The target was the S1 motif domain-containing protein from Parabasalia.

Target sequence: MTILLPGDTLPLNSKRDESFMVKKDGSKFTTVWGKMDNDEFIPIRGAIVPKIDDIVIARVIRAKRKELHLVLLSCNDEPLQSPLLAELRSVDIQEHDVDNVIASDFAKPGDLVKAQVVALGRSGFYAQLSTAKDGLGVVKIEEVQE

Starting minibinder sequence: DLYEKGIKRLKEELSEYYSEKKVEKIVKKAEEYIEKKEIIKLYALIIKVKFQNEIIIGVLNHLYLVKNQ

Computed backbone of the complex, before any changes:
Amino acid sequence: MTILLPGDTLPLNSKRDESFMVKKDGSKFTTVWGKMDNDEFIPIRGAIVPKIDDIVIARVIRAKRKELHLVLLSCNDEPLQSPLLAELRSVDIQEHDVDNVIASDFAKPGDLVKAQVVALGRSGFYAQLSTAKDGLGVVKIEEVQE
Amino acid sequence: DLYEKGIKRLKEELSEYYSEKKVEKIVKKAEEYIEKKEIIKLYALIIKVKFQNEIIIGVLNHLYLVKNQ
């Protein structure tokens, strides 16, 4: 039984769930810690499934005027093993003055957002998010200087 | 060992984006945040790596899980 790290090569003909794999330069790589058992890759940790009211950390992947598209990274301080798509609508960004909110001004692709799950399973997204409550929003970046 | 292999992988992946000096600083900060269980600050270290470097995210998750398991 062989332990694999993120970035290790996987067989190209693997039939396992590809949500934790990435293809680069003609090779397939795992993005999660796991093991090989009889030519099958098995992640070490079980799936974590975000629920309504959970607090998540998400990364913006696309920014539009009325919504952001994000991928969930962690739920209640636990790393997720596979990417789950999420949406943050402009009307869910703040409690007040919602008609003046432009989502693409709130966050840009690559930004980290701390949010609460307010609904599940809409419009091709796993989760709908809100940053309206205190303590949620774009995570302030602490940069490492050269 | 799994942790040290993960650190090596992190340095390799970050080197495509940053100088060796910057990579070493990022890695040292990552280890601090992992030990303090500050997952949000850990992810914030890589915010400038463009978009969807899923391997780097996976390596950070691996290091966090190995150290805190």

All structures and binding effects described here were predicted by computation, and none was measured.

## Design 1: K25Q+I46V

K25Q+I46V came out level with the starting design in the prediction. In the binder's second helix, K25 had rested against target V144, Q145 and E146 and hydrogen-bonded to the Q145 backbone, whereas glutamine only grazed them. In the third helix, valine gave up a faint contact between binder I46 and target R59. Neither contact appeared essential, and the starting design remained the current lead.

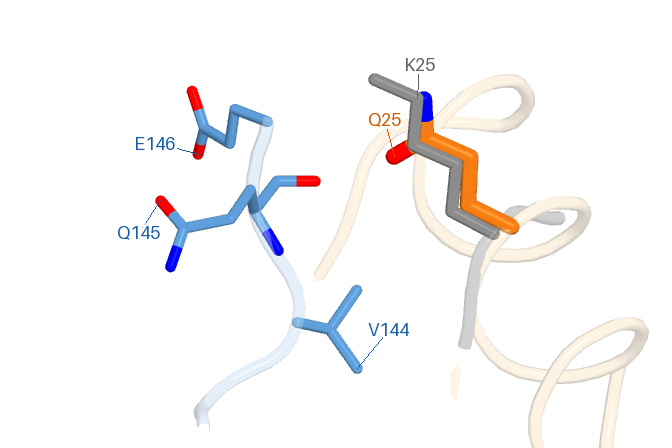
K25Q near target V144, Q145 and E146, with the old side chain in gray, the new one in orange and target residues in blue. Here and below, any dashes link polar atoms that lie close in one sampled model; a bond that most other predictions lack is treated as absent in the text.

## Design 2: I55F+Q69E

The prediction did not separate I55F+Q69E from the current lead, and the pair was dropped. In the binder's fourth helix, phenylalanine kept the contacts of I55 with target G7 and F29 but exchanged V22 for T31. At the binder's C-terminus, Q69 had lain against target W33, while glutamate only brushed W33 and R45. A backbone hydrogen bond appeared between binder A44 and target E142, but contacts with target G7 and I141 were lost elsewhere.

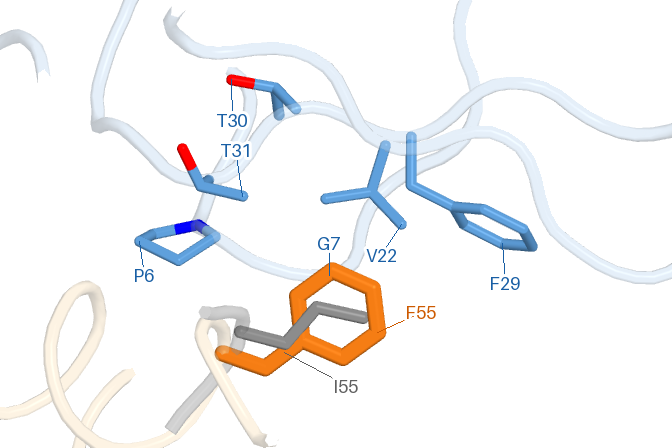
I55F among target G7, V22, F29 and T31.

## Design 3: I40T

I40T came out ahead in the prediction and became the current lead. In the binder's third helix, isoleucine had contacted target I57, K114 and V139; threonine kept the two hydrophobic partners and released K114. The backbone bond between binder A44 and target E142 formed here too. The smaller side chain may have let the helix seat more closely, although that bond had brought no net gain in design 2.

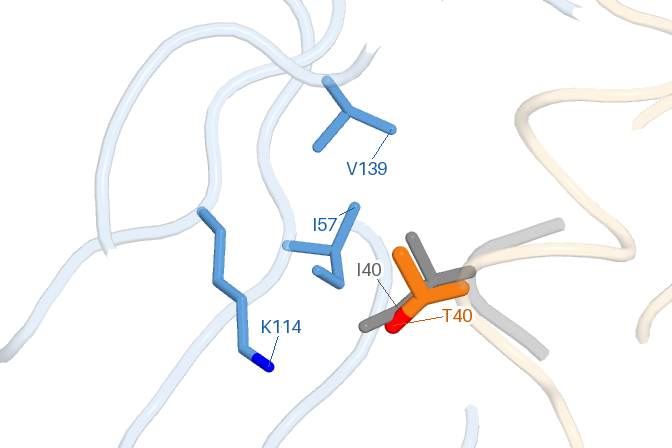
I40T beside target I57, K114 and V139.

## Design 4: A44L

With A44L, the binder came out behind in the prediction, and alanine was kept. Leucine, one helical turn from binder T40, reached target L112, V139, K140 and I141, but the backbone bond to E142 disappeared. The binder's second helix also lost contacts with target E142 and V144. The added bulk probably displaced this stretch of the target.

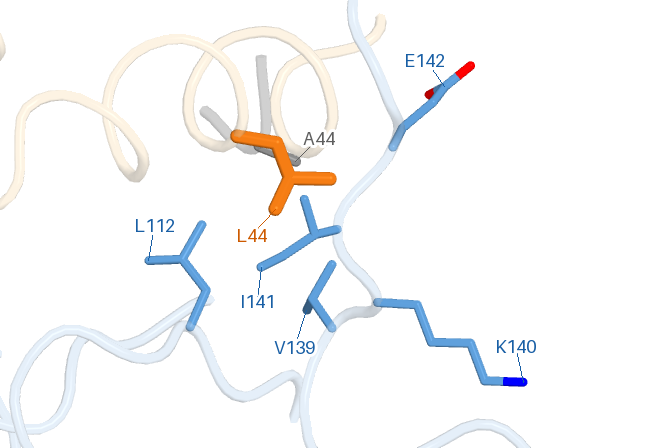
A44L next to target L112 and V139 through E142.

## Design 5: L2M

L2M made no appreciable difference to the prediction and was not retained. Near the start of the binder's first helix, leucine had lain against target W33. The longer, more flexible methionine kept that contact and extended to target I3 and L5, but the extra hydrophobic coverage brought no evident benefit.

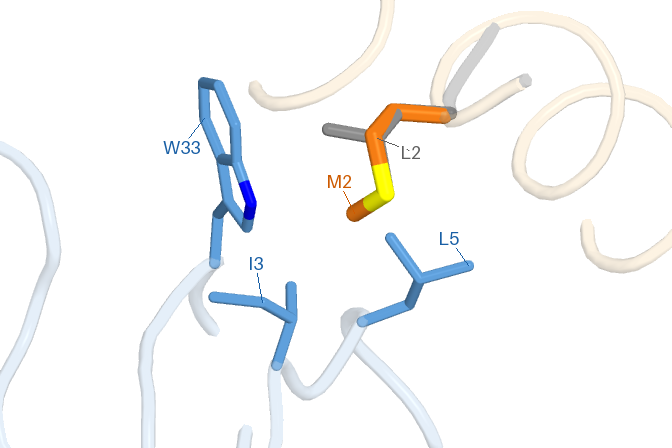
L2M with target I3, L5 and W33.

## Design 6: Q52L

Q52L tied with the current lead in the prediction, so glutamine stayed. At the end of the binder's third helix, Q52 had leaned on target R59, whereas leucine made only a glancing contact with target K24. Binder L65 picked up target Q81. The glutamine's contact with R59 seemed dispensable.

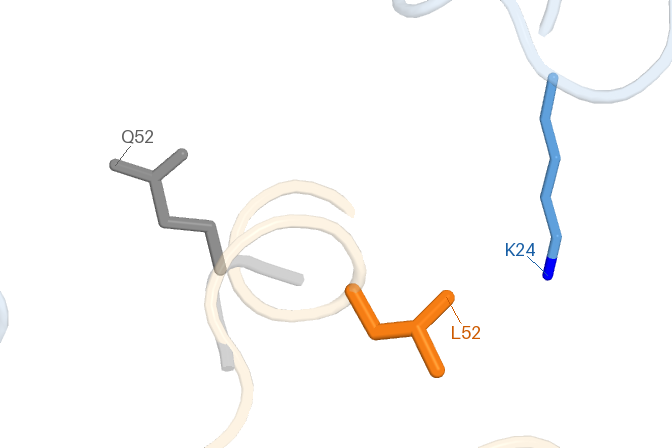
Q52L near target K24, with the old binder superimposed on the new pose.

## Design 7: I47S+H62F

I47S+H62F came out ahead in the prediction, and both changes entered the current lead. In the binder's third helix, serine kept the contact of I47 with target L112 but no longer reached R59. In the fourth helix, phenylalanine met the same target residues as H62, namely L5, P6 and W33. A nonpolar ring plausibly suited this hydrophobic patch better than histidine, and serine may have eased crowding, but neither change was tested alone.

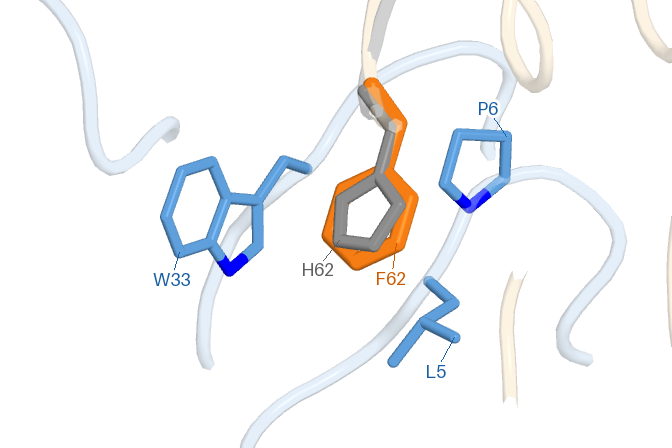
H62F against target L5, P6 and W33.

## Design 8: I55N+V59Y

The prediction placed I55N+V59Y behind the current lead, and it was set aside. In the binder's fourth helix, I55 had covered target G7, V22 and F29, and V59 had rested on target P6. Asparagine only skimmed P6, and tyrosine only skimmed L5. Binder R9 also lost its hydrogen bond to the target P6 backbone. A polar amide and a bulky ring together apparently fitted this largely nonpolar surface poorly.

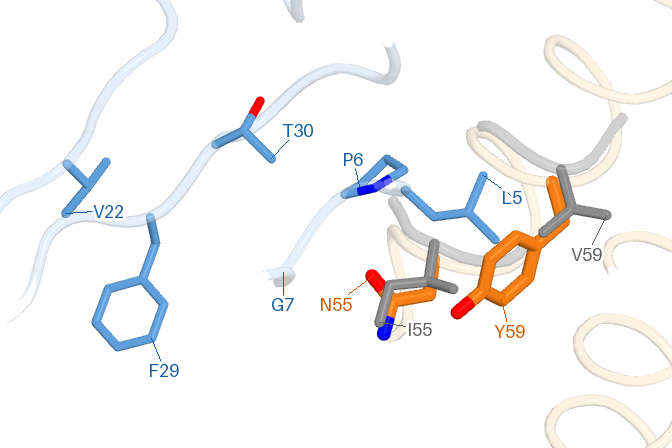
I55N+V59Y near target L5, P6, G7, V22 and F29.

## Design 9: Q52M

Q52M came out ahead in the prediction and was carried forward. By this stage binder Q52 had no stable partner on the target. Methionine lightly touched target R59, and binder V49 gained a contact with target G110. These small differences did not clearly explain the gain, and hydrophobicity alone was an unlikely reason, since leucine had not helped an earlier lead.

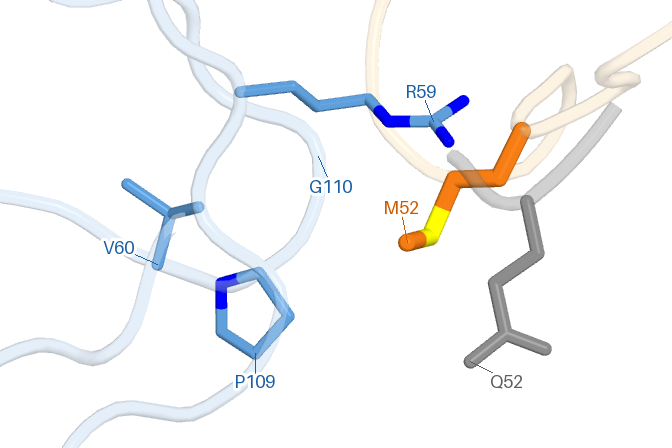
Q52M near target R59, V60, P109 and G110.

## Design 10: K50A+I57L

In the prediction, K50A+I57L came out ahead and took over as the current lead. Binder K50, in the third helix, had made no lasting target contact, while alanine grazed target R59. Binder I57, in the fourth helix, had rested on target L73, while leucine only brushed L73 and R59. Elsewhere, binder F51 settled against target R59 and binder E16 formed a salt bridge with target K24. Removing a positive charge near the arginine may have helped, but the two changes were not separated.

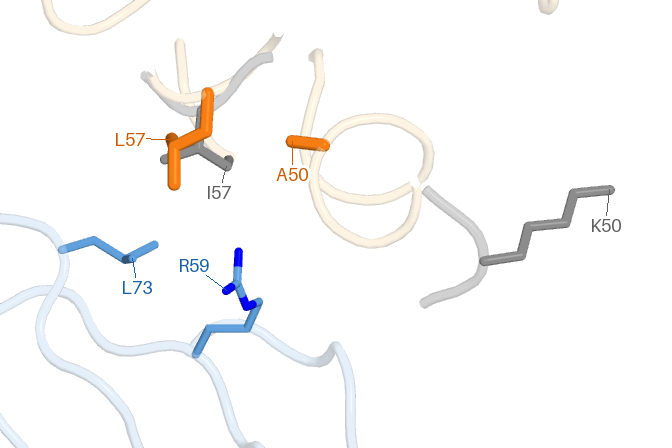
K50A+I57L beside target R59 and L73.

## Design 11: A44I

A44I came out far behind in the prediction and was discarded. Isoleucine pressed against target V139, I141 and E142 but, like leucine, lacked alanine's backbone bond to E142. The salt bridges from binder K29 to target E142 and from binder E16 to target K24 also broke. The result again suggested too little room for a larger side chain.

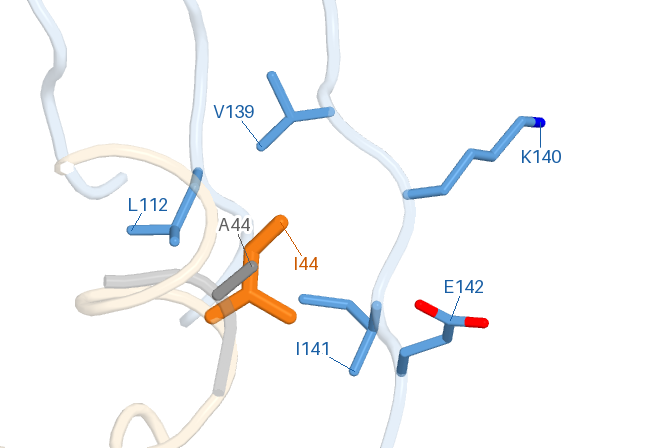
A44I beside target L112 and V139 through E142.

## Design 12: I46V+Y64W

I46V+Y64W left the prediction essentially unchanged and was not adopted. Binder position 46 had no persistent target contact with either side chain. In the fourth helix, tryptophan kept the contact of Y64 with target P79 but lost its hydrogen bond to the target D77 backbone. Either aromatic ring seemed able to cover the proline.

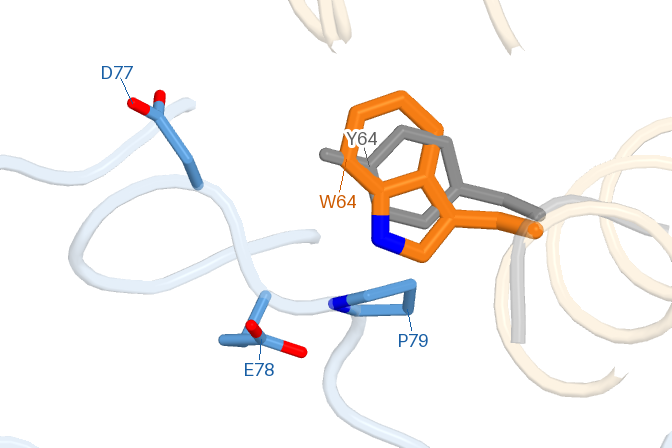
Y64W beside target D77, E78 and P79.

## Design 13: Y33T+N61F

The binder carrying Y33T+N61F came out far behind in the prediction, and the current lead stood. Binder Y33, in the second helix, had lain against target E142 and hydrogen-bonded to it; the short threonine made no stable contact, and the salt bridge from binder K29 to E142 vanished too. In the fourth helix, phenylalanine added target E78 to the P79 contact made by N61. Losing the hold on E142 was a plausible cause, though a cost from phenylalanine could not be excluded.

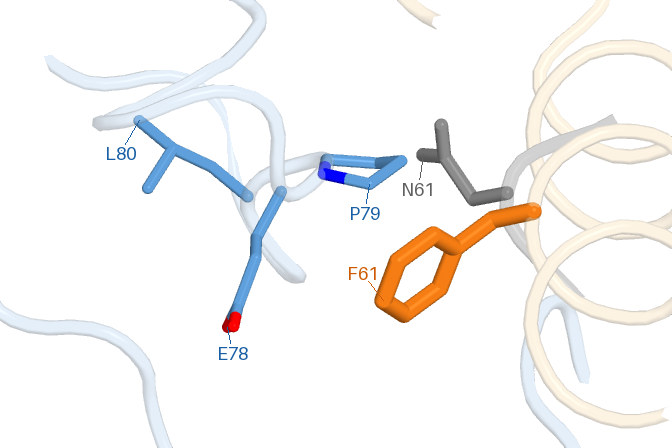
N61F near target E78, P79 and L80.

## Design 14: I34V+Y64W

I34V+Y64W came out even with the current lead in the prediction, and neither change was kept. Binder position 34, in the second helix, engaged the target with neither isoleucine nor valine. This time tryptophan preserved both the contact of binder Y64 with target P79 and its hydrogen bond to the D77 backbone. The similar outcome in design 12 suggested that this bond mattered little.

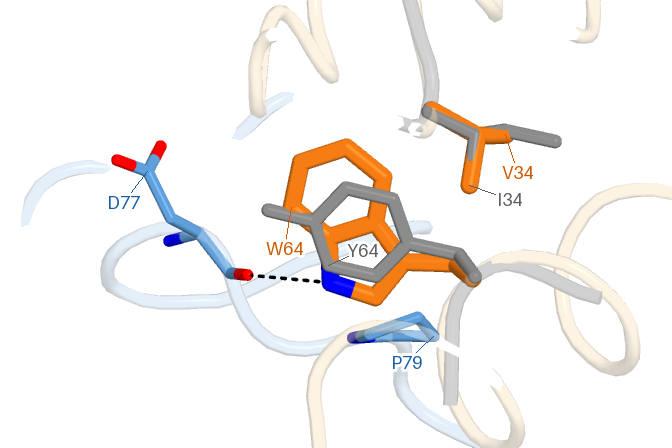
I34V+Y64W, shown with target D77 and P79.

## Design 15: V66L

V66L was neutral in the prediction, and valine remained. Both side chains lay against target W33 from near the end of the binder's fourth helix. Leucine's extra carbon found no new partner, so valine seemed to cover the ring adequately.

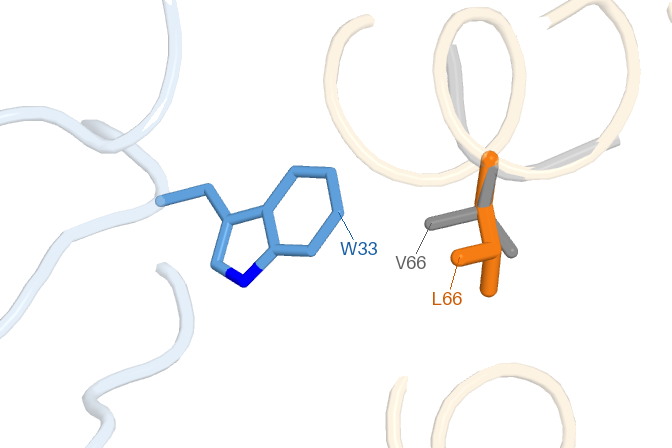
V66L against target W33.

## Design 16: A44V+Y64Q

The prediction put A44V+Y64Q far behind, and the pair was abandoned. At binder position 44, valine contacted target I141, but the backbone bond to target E142 was lost, along with the salt bridge from binder K29. Glutamine kept the contact of binder Y64 with target P79 but not its bond to the D77 backbone. The pattern resembled the other enlargements of A44, although losing the aromatic ring may also have contributed.

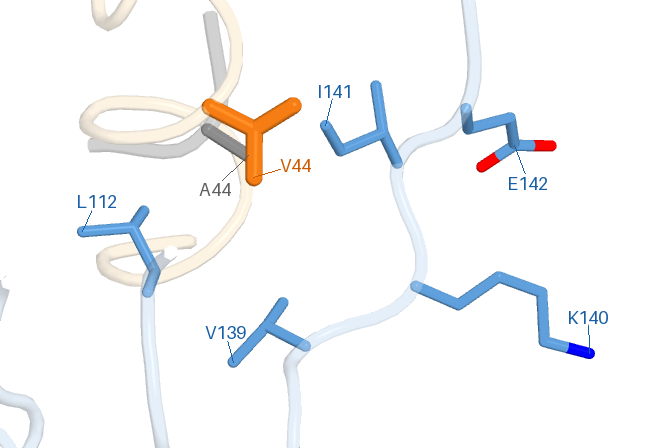
A44V next to target L112 and V139 through E142.

## Design 17: R9T+I39T

R9T+I39T came out behind in the prediction and was not carried forward. From the binder's first helix, R9 had hydrogen-bonded to the backbone of target P6 and G7 and formed a salt bridge with D8; threonine, short and uncharged, only grazed P6. In the third helix, replacing I39 with threonine kept the contact with target D77 and added a hydrogen bond to it, but gave up P79. Either loss could have accounted for the decline.

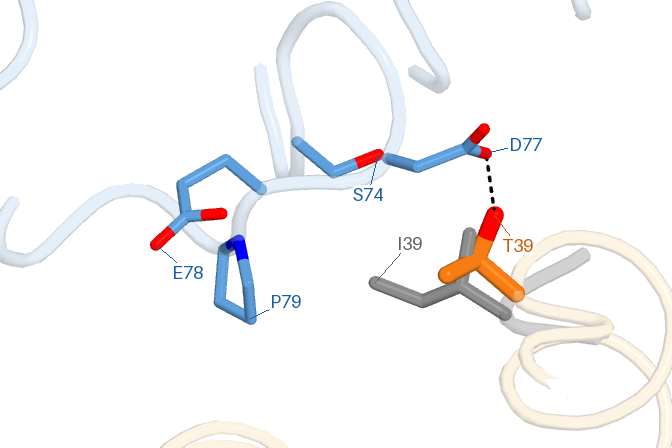
I39T near target S74, D77, E78 and P79.

## The final design and the target's preferences

Design 10 was the best overall, carrying I40T+I47S+K50A+Q52M+I57L+H62F. It came out far ahead of the starting design in the prediction, and its interface was modelled with confidence.

Final minibinder sequence: DLYEKGIKRLKEELSEYYSEKKVEKIVKKAEEYIEKKEITKLYALISKVAFMNEIILGVLNFLYLVKNQ

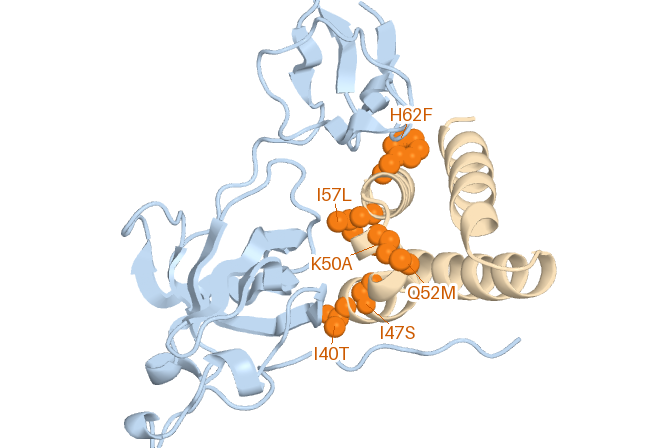
The final complex, with the target in pale blue, the binder in pale orange and the side chains that differ from the start as orange spheres.

The predictions favored small side chains where the binder's third helix met target I57, L112 and V139 through E142. The clearest preferences were threonine over isoleucine at binder position 40 and alanine at 44, whose backbone bonded to target E142. Serine at 47 belonged to a successful pair. Near target R59, methionine at binder position 52 was favored, as was the pair of alanine at 50 and leucine at 57.

Around the target's L5, P6, F29 and W33, the predictions favored nonpolar binder residues: I55, V59, F62, L65 and V66. Target P79 was covered by binder I39 and an aromatic ring at 64. Long polar side chains flanked these patches, with binder R9 reaching target P6 through D8, and binder K29 and Y33 holding target E142. Support for most of these came from paired changes or retained contacts.

The predictions argued most strongly against enlarging binder A44. They also disfavored the pairs that shortened binder R9 or Y33 or put polar groups at 55 and 59, and they gave no reward for larger hydrophobic side chains at binder positions 2, 64 or 66.